Designing a nanobody against ribosome-binding factor A

The target is ribosome-binding factor A from Bacillota: MKKVRTDRISEEIKRELAQIVPGRIKDPRVTGLVSITAVEVTNDLSYAKVYVTRYGNQTQEEKDSLLKGLEKASGFIRGELGKNIKIRHVPQLLFTLDTSLEYGAKIDSLINKVKEPKDESNNGHSEDN

The starting nanobody, numbered sequentially along its chain, is: QVQLQESGGGLEQAGDSLRLSCAASGLTVSNYDMGWFRQAPGKEREFVAYIIANSDVTYYTNSVKGRFTISRDNAKNTVYLQMNSLKPEDTAVYYCARDVPSYYSGSGILDFYWGQGTQVTVSS

Predicted structure:
Amino acid sequence: MKKVRTDRISEEIKRELAQIVPGRIKDPRVTGLVSITAVEVTNDLSYAKVYVTRYGNQTQEEKDSLLKGLEKASGFIRGELGKNIKIRHVPQLLFTLDTSLEYGAKIDSLINKVKEPKDESNNGHSEDN
Amino acid sequence: QVQLQESGGGLEQAGDSLRLSCAASGLTVSNYDMGWFRQAPGKEREFVAYIIANSDVTYYTNSVKGRFTISRDNAKNTVYLQMNSLKPEDTAVYYCARDVPSYYSGSGILDFYWGQGTQVTVSS
């Protein structure tokens, strides 16, 4: 099943990128608490879209700077992926910002105002965002 | 309803230039990652160029770097692909694409909302 294999490969890439991007990129524009929130790949593995976020509020210029640093480092990042993932062709990486977490934080703030019961958040099937 | 309409395709000679347009309705193009893909006969659809939402950050496939430029005009709600130094290998149907983030659905498959496509043919 191509869908199952593609999902497995996207998770492997996500896992490896989470080790590479926050700690191993020399470009000064790639700084701070950078997280990989999702990876989507084409079925032939030619391209991977990599969603990133960086902790804290940032201007658009700071967001652009991060993306430019990641784009410039894409050759290095692909080289590191190739060392750890057994695939014949390492996809070309398209880095983009994940804005869904900003909306999630706003929703959590509104929930606190309505005084809903607050439980420990992870009820089994919670993902490890 | 979201719609993407490509235009500007045609028959060109090698070395010529051509600009493709993608007019959008039902969405504001600056709020989405937008791209151009192409599909030659008998081949899978391949990435050409990409522009990030609210940003001037762009990506290009290697075979078009330095020849093609993606841009957008927010006032016209339109994305462009400027294609210079055309080669016969650029012959394909070109599709405009909007990002469809599916990471919350658990899918690792990259997907897009596609336009109808415009044919570009480059003769030698």

All structures and binding effects here are computed, not measured.

Problem: Would you expect D56T, in CDR2, to help this binder engage the target?

Solution: Yes, it is predicted to help. Binder D56 forms a salt bridge with target K68 but lies near the like-charged D64. Threonine gives up the bridge and hydrogen-bonds to that aspartate, so relief from repulsion probably outweighs the loss. This mutant becomes the best design so far.

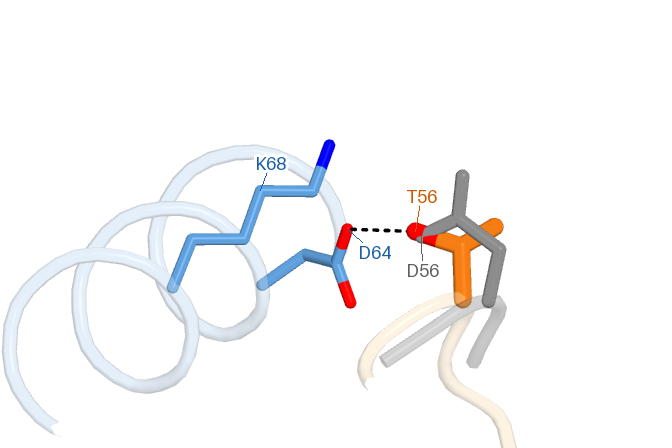
D56T beside target D64 and K68, with the old side chain gray, the new one orange and target residues blue. Dashes in these pictures mark polar contacts in a single prediction; the discussion ignores those that don't recur across predictions.

Problem: What is the net effect on binding of adding T28I in CDR1?

Solution: Essentially none is predicted. Threonine only grazes target E127, and isoleucine finds no lasting partner, so little seems to be at stake. The swap is not kept.

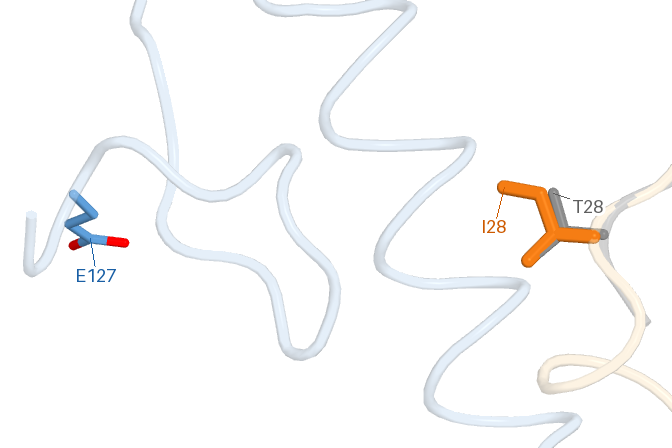
T28I with target E127.

Problem: Describe the change in predicted affinity resulting from T56R/S102T, in CDR2 and CDR3.

Solution: Predicted affinity falls, and both swaps are dropped. Binder T102 preserves serine's hydrogen bonds to target E40, whereas R56 loses threonine's bonds to target D64 and merely brushes it and E61. The long arginine is the likelier cause, though neither swap is tested alone.

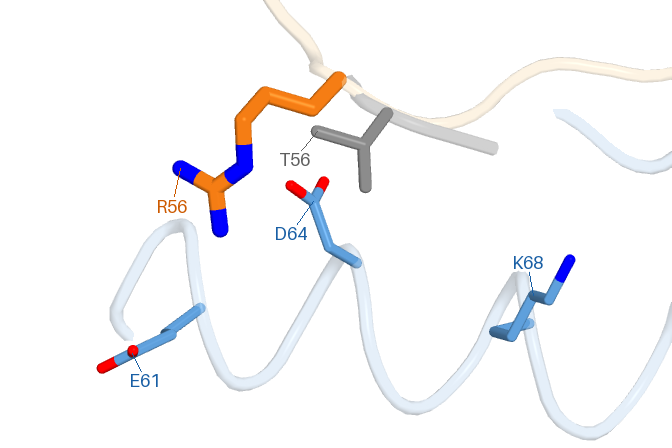
T56R with target E61, D64 and K68.

Problem: Should N54Y/Y104R, in CDR2 and CDR3, help engagement?

Solution: No, it is expected to hinder it. Binder position 54 still hydrogen-bonds to target Q60 through its backbone. Binder Y104, however, rests against target S100 and hydrogen-bonds to its backbone, and arginine holds no steady contact. That loss may explain the decline. Neither swap is kept.

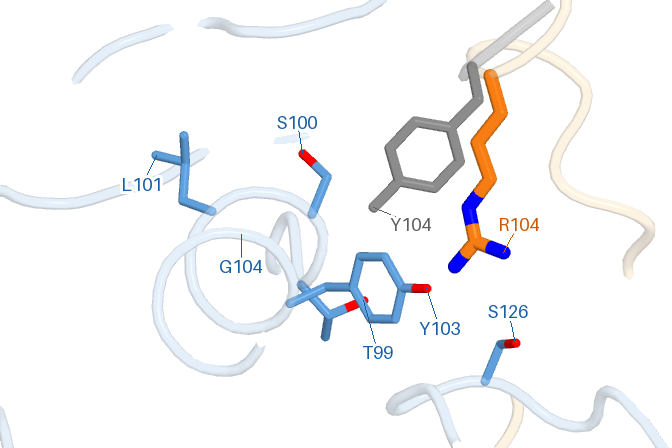
Y104R near target T99, S100 and L101.

Problem: How does binding change overall with Y104R/L110E, both in CDR3?

Solution: A large loss is predicted, with no reliable bound arrangement, so the pair is discarded. Binder L110 normally nestles against target E40, V41, T42 and K49, pairing backbones with V41. Glutamate would put a negative charge beside target E40, plausibly compounding the loss of the tyrosine.

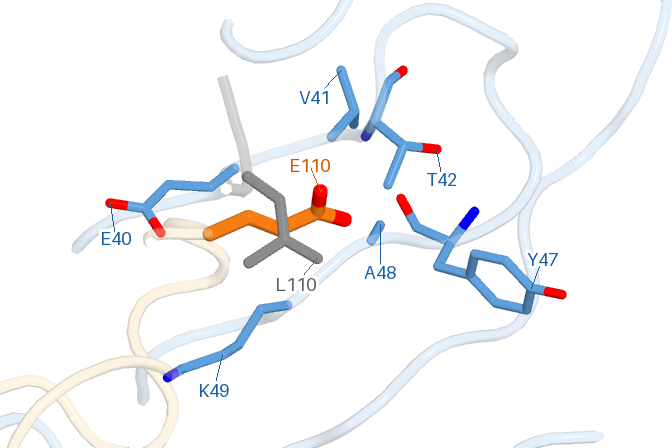
L110E laid onto the earlier design's pose, near target E40, V41, T42 and K49.

Problem: What happens to predicted affinity with D99S in CDR3?

Solution: It falls sharply, and the binder has no convincing placement. Binder D99 forms a salt bridge with K49 on a target strand, which neutral serine cannot replace. The bridge appears worth having even with the like-charged target E40 nearby. Aspartate stays.

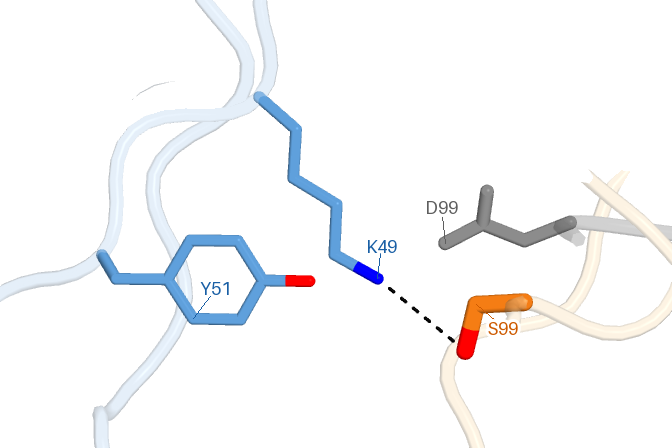
D99S with target K49 and Y51.

Problem: Would you expect Y32F/G108A, in CDR1 and CDR3, to help?

Solution: Yes, the prediction improves. Binder F32 gives up tyrosine's hydrogen bond and packing with target D128. Binder A108 loses glycine's backbone hydrogen bond to target D7, but packs against the helical T6 and D7 and stays paired with the backbone of V41. The added methyl may fill a small gap, although the gain cannot be assigned to either swap. Both join the best design so far.

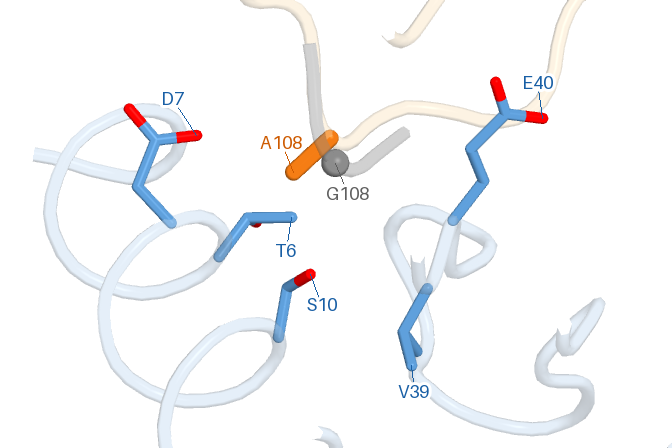
G108A with target T6, D7 and S10.

Problem: What is the net effect of N31Q/Y59G, in CDR1 and CDR2?

Solution: The predicted loss is large, and no dependable complex emerges. Binder N31 has no steady contact to lose, while Y59 lies against target E71 and L94 and hydrogen-bonds to the backbone of F95. Removing that entire side chain is the more plausible cause. The pair is set aside.

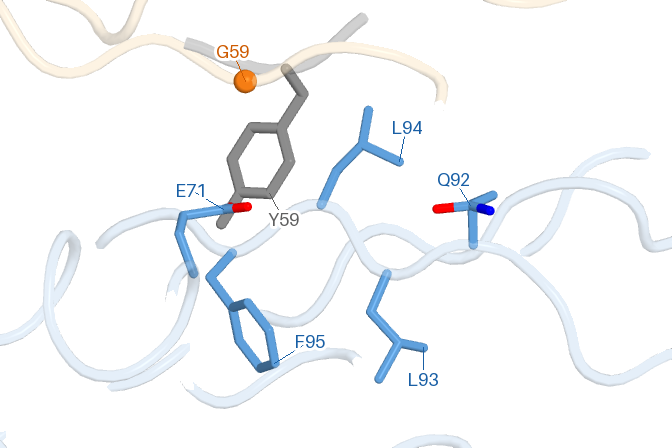
Y59G with target E71, L94 and F95.

Problem: Describe how S107V, in CDR3, changes predicted affinity.

Solution: It drops steeply, leaving the binder's placement uncertain. Serine makes only glancing contact with target E40, so the contacts do not explain this. Branched valine might disturb the loop's shape. Serine is retained.

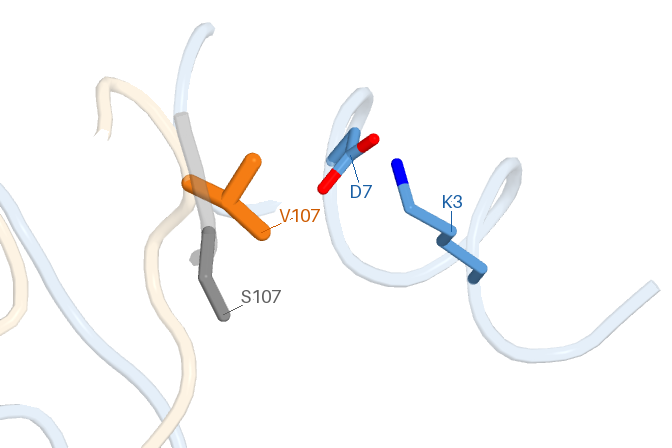
S107V laid onto the earlier design's pose, near target K3 and D7.

Problem: Would Y59D, in CDR2, help the binder engage?

Solution: No, it is predicted to hinder engagement severely. Aspartate still touches target E71, but now sets like charges together, and both the packing on target L94 and the hydrogen bond to F95 disappear. Repulsion and lost surface probably both count. Tyrosine stays.

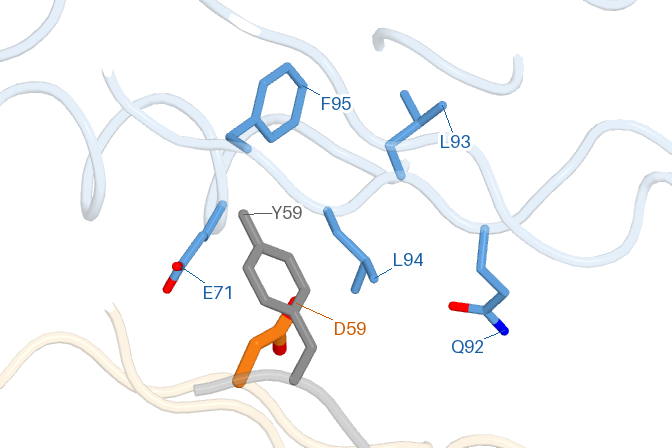
Y59D with target E71, L94 and F95.

Problem: What is the net effect on binding of D33N/L110T, in CDR1 and CDR3?

Solution: A large loss is predicted, without a trustworthy bound structure. Binder D33 forms a salt bridge with target K49 and hydrogen-bonds to T96; asparagine lacks the charge for the bridge. Threonine offers less nonpolar surface than binder L110 to the target's E40–T42 stretch. Either could be responsible, and neither is kept.

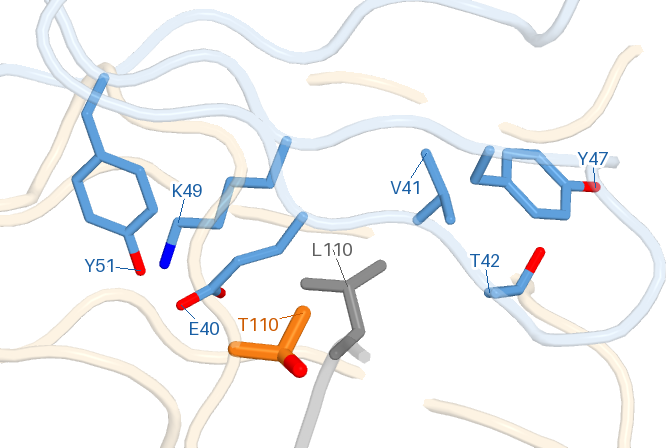
L110T laid onto the earlier design's pose, near target E40, V41, T42 and K49.

Problem: How does predicted affinity respond to V57S in CDR2?

Solution: It falls greatly, and the binding geometry becomes doubtful. Binder V57 sits against L67, K68 and E71 on a target helix. Even charged residues have nonpolar stems, which small, polar serine probably covers poorly. The swap is dropped.

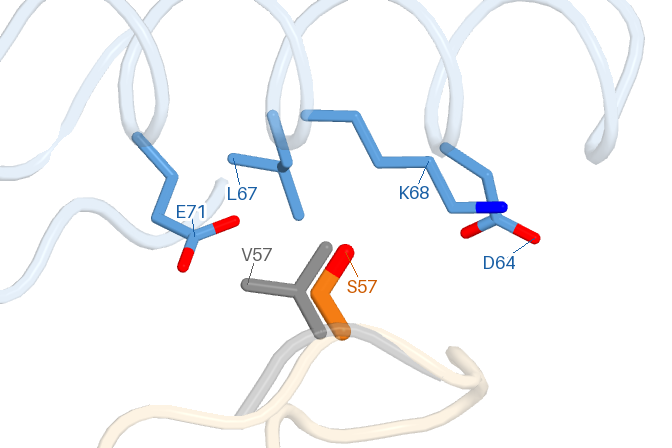
V57S with target L67, K68 and E71.

Problem: Would you expect Y59W, in CDR2, to help engagement?

Solution: No, it is predicted to hinder it. Tryptophan packs against target E71, L94 and F95 but loses the hydrogen bond to the F95 backbone. Binder Y50 also loses touch with target L94, and binder V57 shifts from target E71 toward D64. A larger ring apparently cannot match tyrosine's fit and hydroxyl, so tyrosine remains.

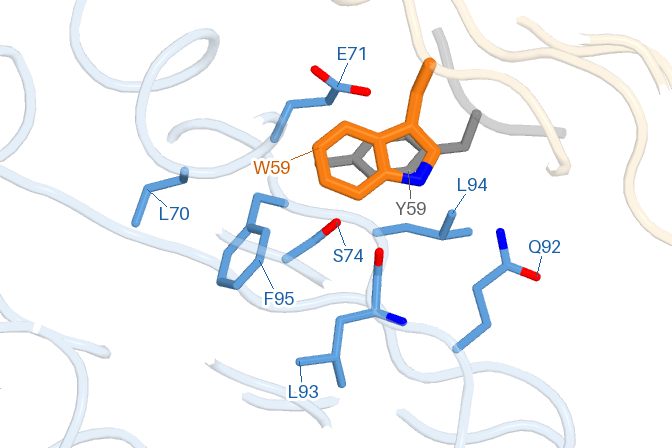
Y59W with target E71, L94 and F95.

Problem: What is the net effect of V57A in CDR2?

Solution: Predicted binding suffers a large loss, with no credible docked arrangement. Alanine is nonpolar but presumably too short to cover target L67, K68 and E71. Together with the serine mutant, this suggests that valine's bulk matters. Valine stays.

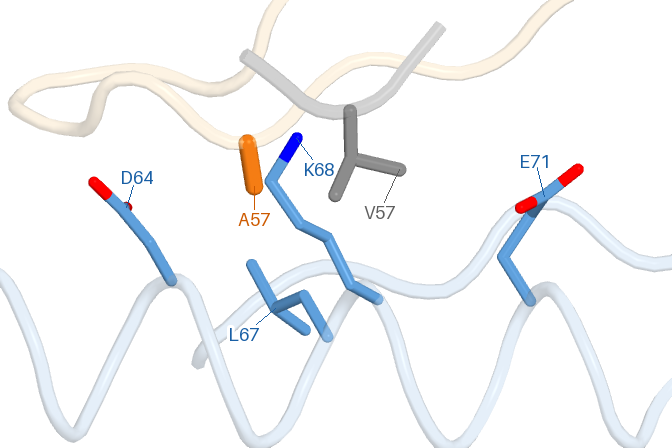
V57A with target L67, K68 and E71.

Problem: Describe the change in predicted affinity resulting from Y50D in CDR2.

Solution: Predicted affinity rises. Binder Y50 hydrogen-bonds to target K49 and packs against it and L94. Aspartate trades these contacts for a salt bridge with the lysine, joining binder D33 and D99 around it. Some packing is lost elsewhere, including binder A108 against target T6, but the charge pairing seems to outweigh that. The swap is kept.

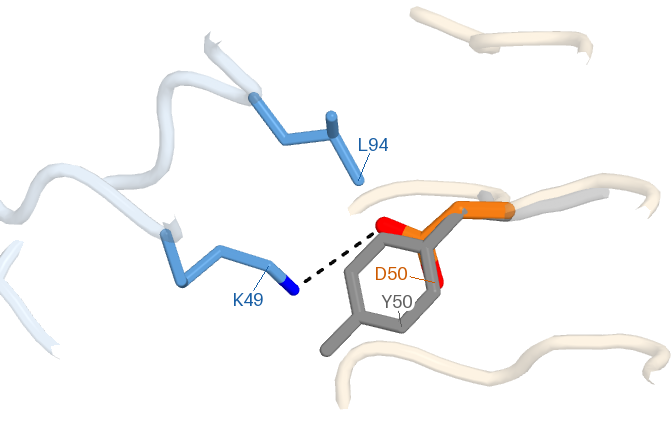
Y50D with target K49 and L94.

The best design overall carries Y32F/Y50D/D56T/G108A and is predicted to bind far better than the starting nanobody, with a confidently modelled interface: QVQLQESGGGLEQAGDSLRLSCAASGLTVSNFDMGWFRQAPGKEREFVADIIANSTVTYYTNSVKGRFTISRDNAKNTVYLQMNSLKPEDTAVYYCARDVPSYYSGSAILDFYWGQGTQVTVSS

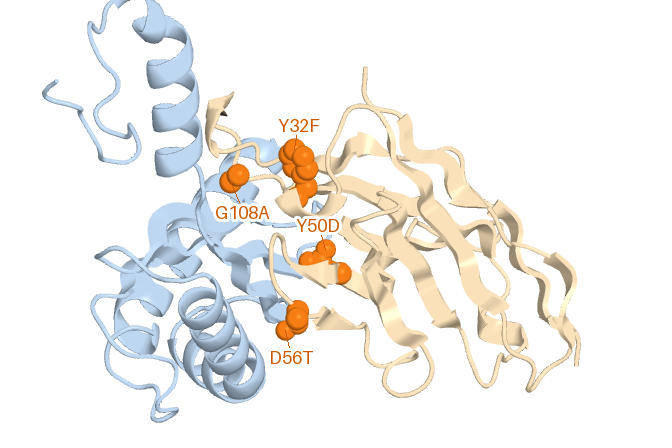
The final complex, with the target pale blue, the binder pale orange and side chains that differ from the start as orange spheres.

The predictions favor surrounding target K49 with aspartates at binder positions 33, 50 and 99. Along the target helix from D64 to E71, they favor a small, neutral hydrogen-bonding threonine at binder 56 and valine's nonpolar bulk at 57. Tyrosine suits binder 59, where it spans target E71 and L94 and reaches the backbone of F95.

In CDR3, the predictions favor serine at 107 and, on the evidence of paired swaps only, tyrosine at 104 against target S100, with alanine at 108 and leucine at 110 pairing backbones with target V41. They argue against negative charge facing target D64 or E71, removing the charge at binder 99, shrinking binder 57, or enlarging the ring at 59.